# Shaping a nanobody against a DUF1488 protein

The target, a DUF1488 domain-containing protein from Alphaproteobacteria: MSLSFPNRSRSYDASARRIRFIGHDGMFEVPFLVEADVFPEANTEAGYLAAFDAGRDAIQQVAMKAYGYARRRMYILTPNDFR

The starting nanobody (VHH): QVQLVESGGGSVQAGGSLRLSCAASGNTDGIIFTGWFRQGPGKEREGVASITWIDGREYYTDSVKGRFTISQDNAKNTIYLQMNSLKPEDTAMYFCAGIGITKDSKGKSSYKIYWGRGTQVTVSS

Folding the sequences together gives this model.
Amino acid sequence: MSLSFPNRSRSYDASARRIRFIGHDGMFEVPFLVEADVFPEANTEAGYLAAFDAGRDAIQQVAMKAYGYARRRMYILTPNDFR
Amino acid sequence: QVQLVESGGGSVQAGGSLRLSCAASGNTDGIIFTGWFRQGPGKEREGVASITWIDGREYYTDSVKGRFTISQDNAKNTIYLQMNSLKPEDTAMYFCAGIGITKDSKGKSSYKIYWGRGTQVTVSS
């Protein structure tokens, strides 16, 4: 597995209630989304992004597991993926 | 149950220094500190300094680079923030953060973000 996360940017999509981030498998970008419900204590964009930053390493491990299980064009990480 | 407890906050004049500590207590198996955050008056919580668990890289928000240093002592389950050359803009409640990791009998990992209660830092001019 060669998925990595050199790009540390992330953004919150309020209409979808998801946080976007990008992984890389060689030169291919792999888009990921984290459902806001993963962070039930947060309720604002800044709160969700702070929670993402606090949990960044765990989110990346969950993303790597999802990527290793199956190839998809996009990955949505749900609360169940963190429990 | 895991608790994160910050200490070392207080009041200091501009140009001064403080060292914050955050300790984990309770069942700390699988707890990994991720960094320090702050929330200033009328502002939203922001990341200040972090350490990645995979390769130990440190990241700092631009406003504190060169003045703040994050470090940790895994043997003591403690993370530190050395704050030098403090400015009134650094006035905030400071929080540490960590990730708890547990595995069930089937090897499935469970992740939880823990926040400390915060310690106040006040920098007067």

The site is mostly helical. The target's small Ala50, Ala51, Ala54, Gly55 and Ala58 are joined by hydrophobic Phe39, Val62 and Phe82, acidic Asp53 and Asp57, and the loop residues Arg8 and Arg83. The nanobody meets it with its framework and its three binding loops, CDR1 to CDR3. Numbering is sequential and follows no antibody scheme.

All structures and binding effects here are computed; none is measured. Each step is compared with the reference, the best design so far.

## CDR3 and the helical face

Problem 1. What happens when CDR3 takes both K108I and Y111I?

Solution. Predicted affinity is far lower. In the reference, the binder's Tyr111 rests against target Ala58, Val62 and Phe82, with a hydrogen bond between its backbone and that of Phe82, while Lys108 only grazes target Asn80 and Arg83. The variant has no reliable pose, and this step cannot separate the two substitutions.

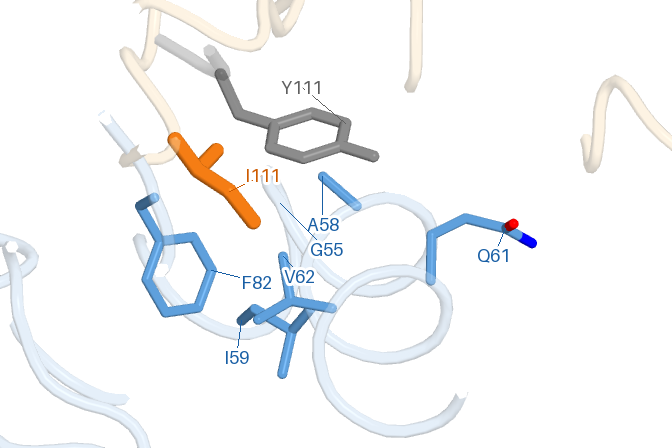
Y111I near target Ala58, Val62 and Phe82, overlaid on the reference pose, with the old side chain gray, the new one orange and target residues blue. Here and below, any dashes link polar atoms that lie close in one sampled model; the text follows the consensus of the predictions, so the two can differ.

Problem 2. How does I99A, also in CDR3, fare?

Solution. The modelled interface deteriorates sharply. The binder's Ile99 covers target Gly55 and Ala58, and with alanine no dependable pose emerges. Such small target residues probably need the binder to supply the bulk.

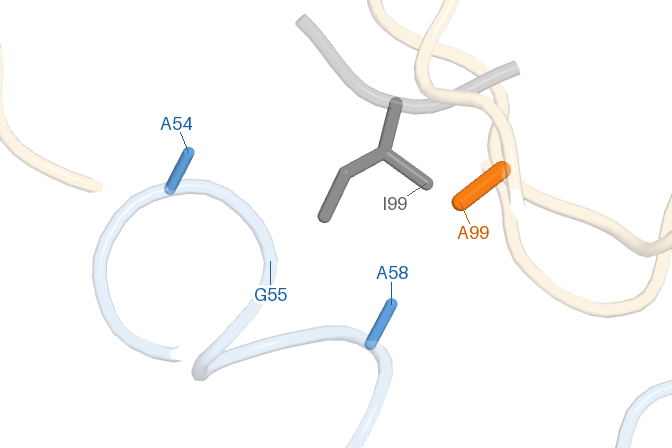
I99A beside target Ala54, Gly55 and Ala58.

## CDR2 and its polar neighbours

Problem 3. What does Y59F do in CDR2?

Solution. Predicted affinity is higher, and this design becomes the reference. Both rings lie against target Arg8, so the hydroxyl seems dispensable. Elsewhere, the binder's Trp53 gains a hydrogen bond to target Asp57, and its Lys108 settles against target Arg83. These gains may contribute, since the local contact alone does not explain the result.

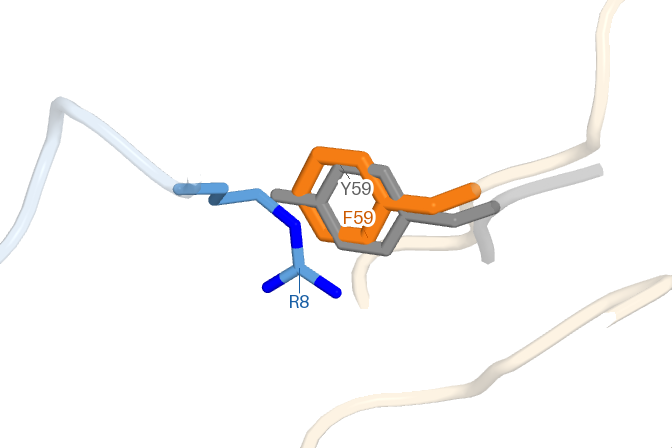
Y59F next to target Arg8.

Problem 4. What follows from W53T and F59Y, both in CDR2?

Solution. By the model, the variant is much less likely to bind. The binder's Trp53 hydrogen-bonds to target Asp57 and lies over Asp57 and Ala58, whereas the variant cannot be placed with confidence. Tyr59 was tolerated in the starting design, which points to the loss of tryptophan's broad ring as the main cause.

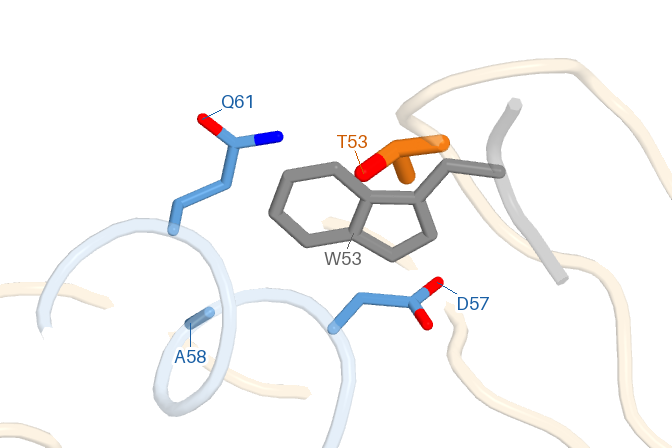
W53T with target Asp57, Ala58 and Gln61.

Problem 5. How does W53I in CDR2 fare alongside K108F in CDR3?

Solution. The modelled interface deteriorates greatly. The binder's Ile53 still touches target Asp57 and keeps the backbone hydrogen bond, but loses the other bond and the Ala58 contact. Its Phe108 merely brushes target Arg83, where lysine packed and hydrogen-bonded to the backbone. Either loss could matter.

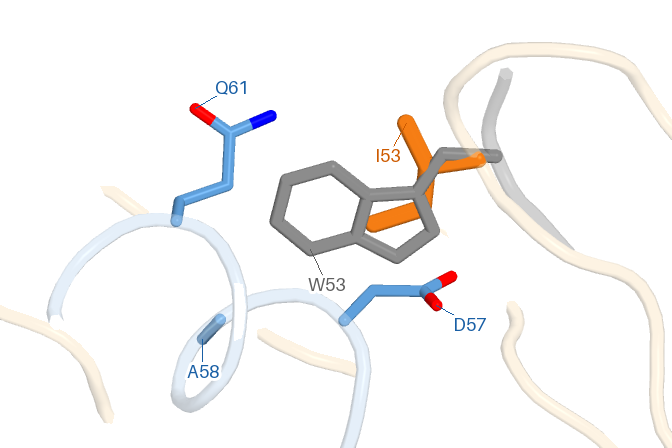
W53I facing target Asp57, Ala58 and Gln61.

## CDR1 and CDR3 along the helices

Problem 6. What is the effect of T34R in CDR1 with K108E in CDR3?

Solution. Predicted affinity is much lower, with no trustworthy pose. In the reference, the binder's Thr34 and Lys108 hydrogen-bond to the target backbone at Ala54 and Arg83, respectively. Arginine may be too long for the first spot, and glutamate's side chain cannot donate a bond as lysine's can, but neither effect is isolated.

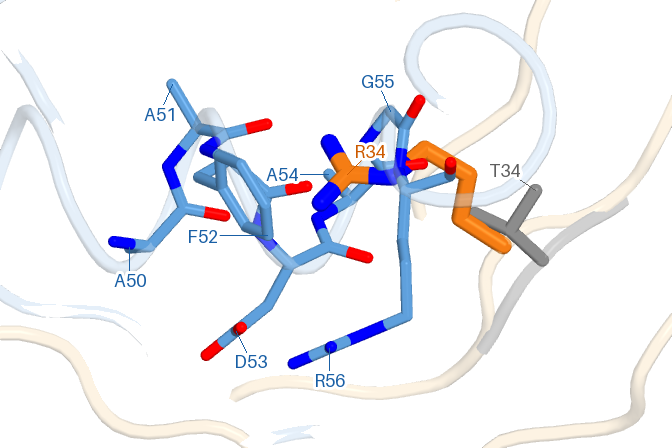
T34R overlaid on the reference pose, along target Ala50 to Arg56.

Problem 7. What does S109Y alone do in CDR3?

Solution. It makes the design far less likely to bind, by the model. The binder's Ser109 only skims target Phe82 and Arg83, so contacts do not explain why the pose becomes unreliable. Perhaps the loop's shape depends on a small residue here.

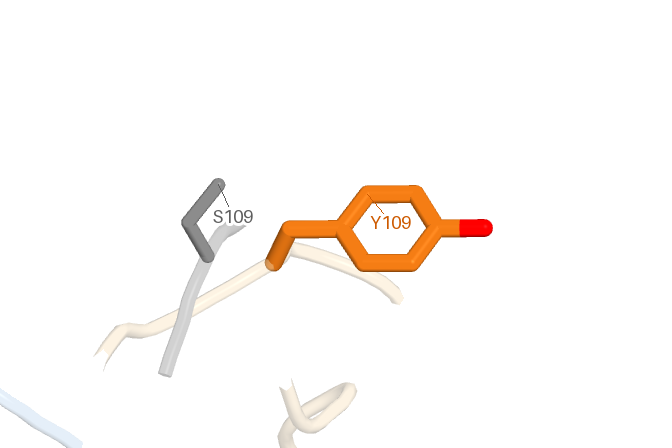
S109Y, with no target residue near enough to be drawn.

Problem 8. How does CDR3 respond to I99Y with S110R?

Solution. The modelled interface deteriorates severely. The reference sets Ile99 against target Gly55 and Ala58, and Ser110 against target Arg83; the variant has no convincing placement. Tyrosine may crowd the helix, the new arginine may repel Arg83, or both.

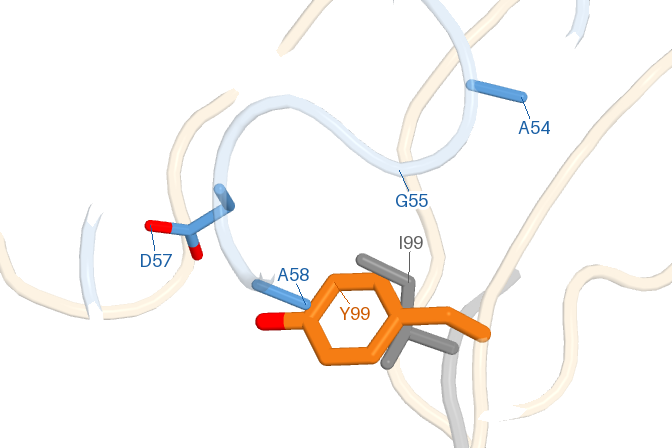
I99Y near target Ala54, Gly55, Asp57 and Ala58.

Problem 9. What if I99Y is paired with S109Y instead?

Solution. Predicted affinity is far lower. No credible pose remains to replace the fit of binder Ile99 on target Gly55 and Ala58, or Ser109's faint contact with target Phe82 and Arg83. Because S109Y is damaging alone, this step says little about I99Y.

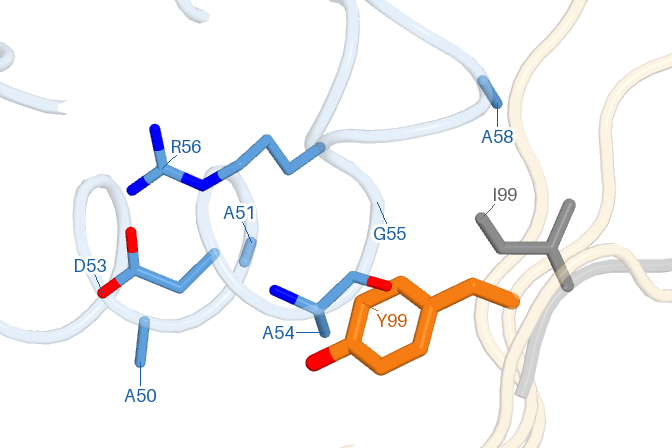
I99Y overlaid on the reference pose, among target residues including Ala54, Gly55 and Ala58.

## Around target Arg8, Phe39 and Gly55

Problem 10. What comes of F59L in CDR2 with I113L in CDR3?

Solution. The modelled interface improves, and both substitutions pass into the reference. The binder's Leu59 keeps the contact with target Arg8. Its Leu113 still meets target Phe39 and Ala51 but trades Gly55 for Ala54, so leucine's more distant branch point may suit this nonpolar patch. The gain comes despite binder Trp53 losing its extra hydrogen bond to target Asp57, and neither substitution can be credited alone.

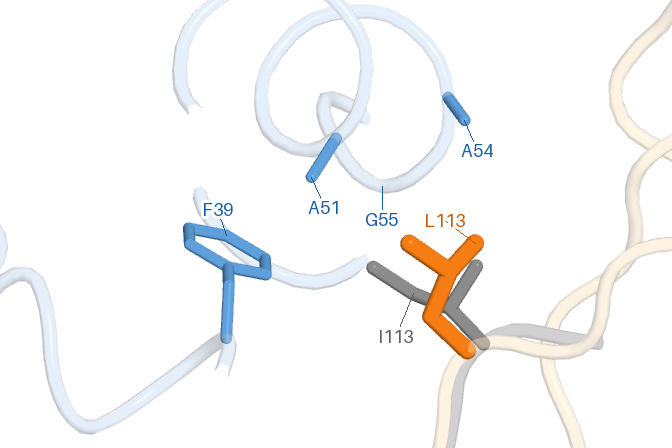
I113L with target Phe39, Ala51, Ala54 and Gly55.

Problem 11. How do R57S in CDR2 and I99V in CDR3 fare together?

Solution. Binding is much less likely, by the model, and the pose is uncertain. The binder's Arg57 sits near target Arg8, so serine might be expected to ease charge repulsion. Valine, however, has less reach than Ile99 toward target Gly55 and Ala58. That explanation fits I99A, although R57S may also contribute.

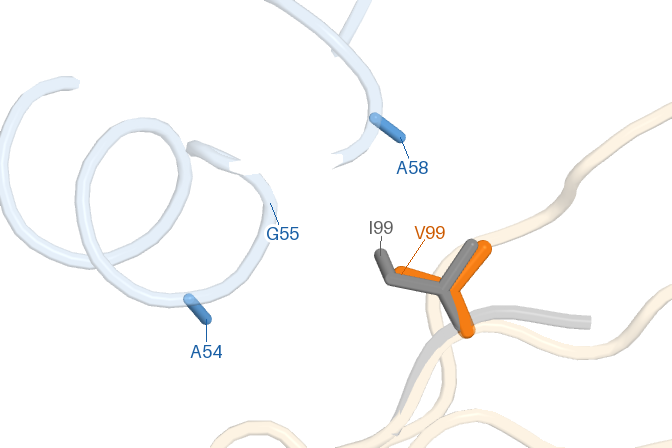
I99V overlaid on the reference pose, beside target Ala54, Gly55 and Ala58.

## Across the nonpolar surface

Problem 12. What does Y111I in CDR3 do on its own?

Solution. Predicted affinity is far lower. The binder's Tyr111 spans target Ala58 and Val62 while its backbone pairs with target Phe82; isoleucine yields no reliable pose. A branched side chain apparently cannot replace the ring, which could also account for step 1.

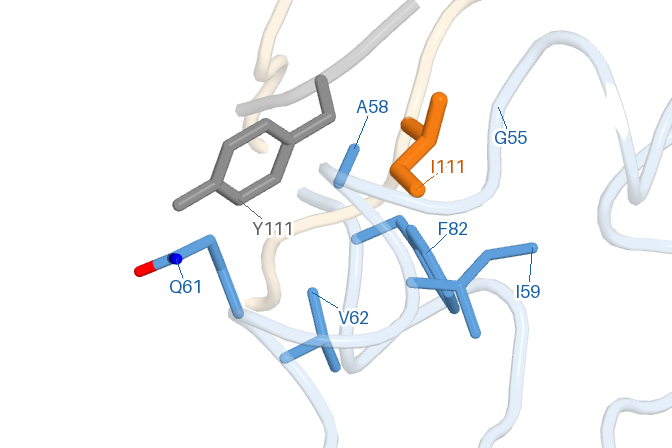
Y111I overlaid on the reference pose, near target Ala58, Gln61, Val62 and Phe82.

Problem 13. What happens with T34F in CDR1?

Solution. The modelled interface deteriorates sharply. The binder's Phe34 touches target Gly55, but threonine's hydrogen bond to the Ala54 backbone is gone and the pose shifts. Framework Phe37 and Arg45 lose target Asp53 and Ala50, respectively, and binder Trp53 loses its backbone bond to target Asp57. The ring probably pushes the nanobody out of position.

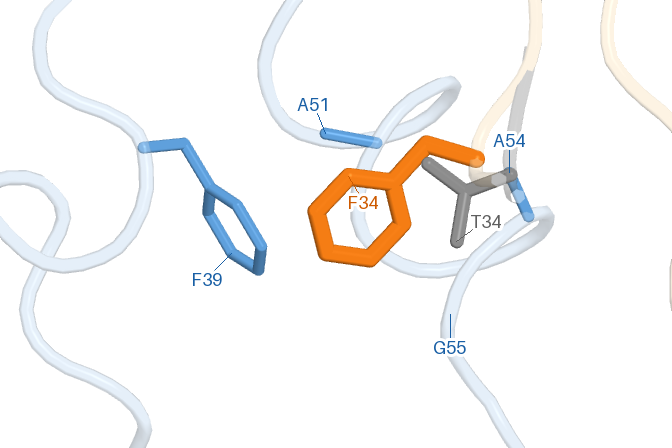
T34F near target Phe39, Ala51, Ala54 and Gly55, with the old binder laid onto the new pose.

Problem 14. What results from L59I in CDR2 with L113V in CDR3?

Solution. Predicted affinity is much lower. The reference rests Leu59 on target Arg8 and Leu113 on target Phe39, Ala51 and Ala54, while the variant cannot be placed reliably. Both new side chains branch close to the backbone, and valine is also shorter, so either may spoil the fit.

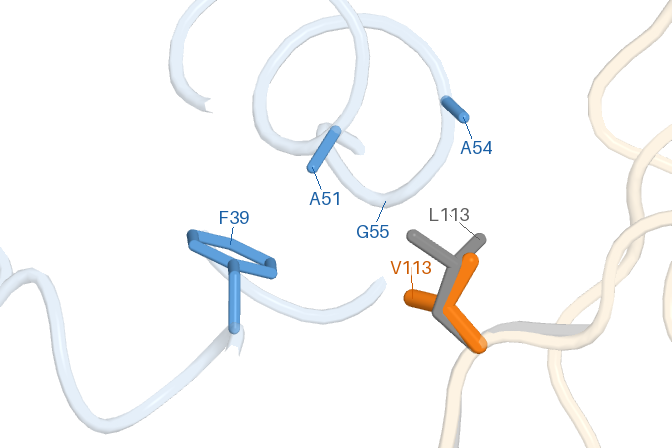
L113V overlaid on the reference pose, with target Phe39, Ala51, Ala54 and Gly55.

Problem 15. How does Y111L fare in CDR3?

Solution. By the model, this design is far less likely to bind. Tyrosine's contacts with target Ala58, Val62 and Phe82 give way to an uncertain pose. As with isoleucine, hydrophobicity alone seems insufficient.

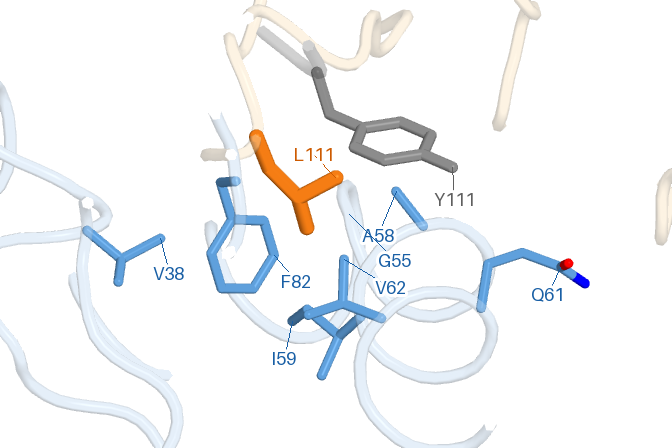
Y111L overlaid on the reference pose, near target Val38, Ala58, Val62 and Phe82.

Problem 16. What does Y111D do at the same position?

Solution. The modelled interface deteriorates greatly, leaving no dependable pose. Aspartate offers a short, charged side chain where tyrosine covered nonpolar target Ala58 and Val62. Its backbone could in principle still bond to target Phe82, but that pairing may need the ring's support.

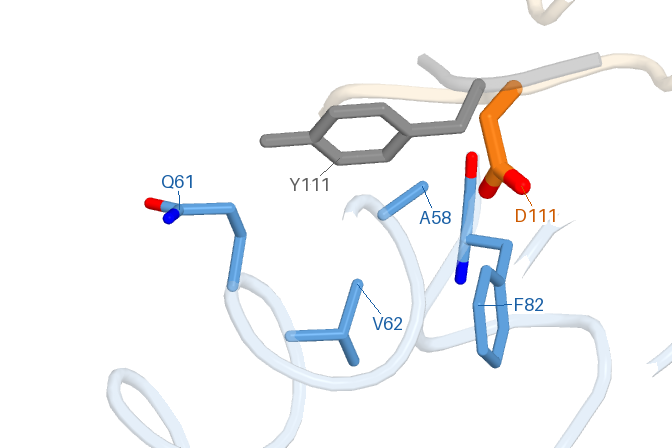
Y111D overlaid on the reference pose, with target Ala58, Gln61, Val62 and Phe82.

## The whole interface

The best design is the reference from step 10: QVQLVESGGGSVQAGGSLRLSCAASGNTDGIIFTGWFRQGPGKEREGVASITWIDGRELYTDSVKGRFTISQDNAKNTIYLQMNSLKPEDTAMYFCAGIGITKDSKGKSSYKLYWGRGTQVTVSS

It differs from the start by Y59L and I113L. Its predicted affinity is far higher, and its interface is modelled with moderate confidence.

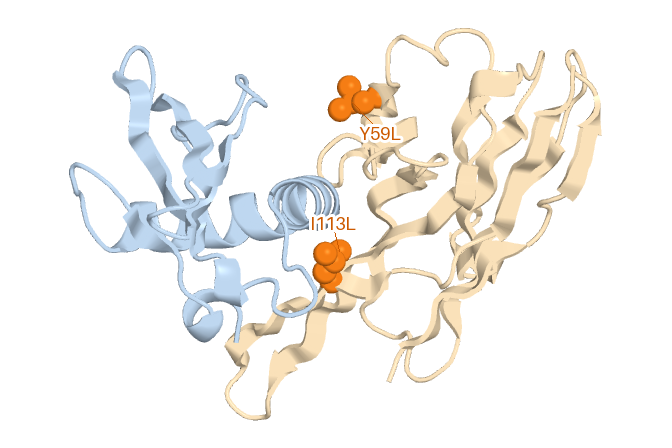
The final complex, with the target pale blue, the binder pale orange and the Y59L and I113L side chains as orange spheres.

The predictions favor a binder that closely covers the target's small helical residues. That means a small hydrogen-bonding Thr34 at target Ala54, a medium aliphatic Ile99 over Gly55 and Ala58, and broad aromatics, Trp53 at target Asp57 and Tyr111 at target Ala58 and Val62. Leu59 and Leu113 are favored as a pair, facing target Arg8 and the Phe39 patch. The binder's Lys108 and Ser110 meet target Arg83, while framework Phe37, Glu44, Arg45 and Trp115 add contacts that no step tests.

The predictions argue against bulk at binder positions 34 and 109, shrinking Ile99, and replacing the rings at 53 or 111 with smaller side chains. Enlarging Ile99, replacing Lys108, putting arginine at 110 and shortening Leu113 also look risky, though each appears only alongside another substitution.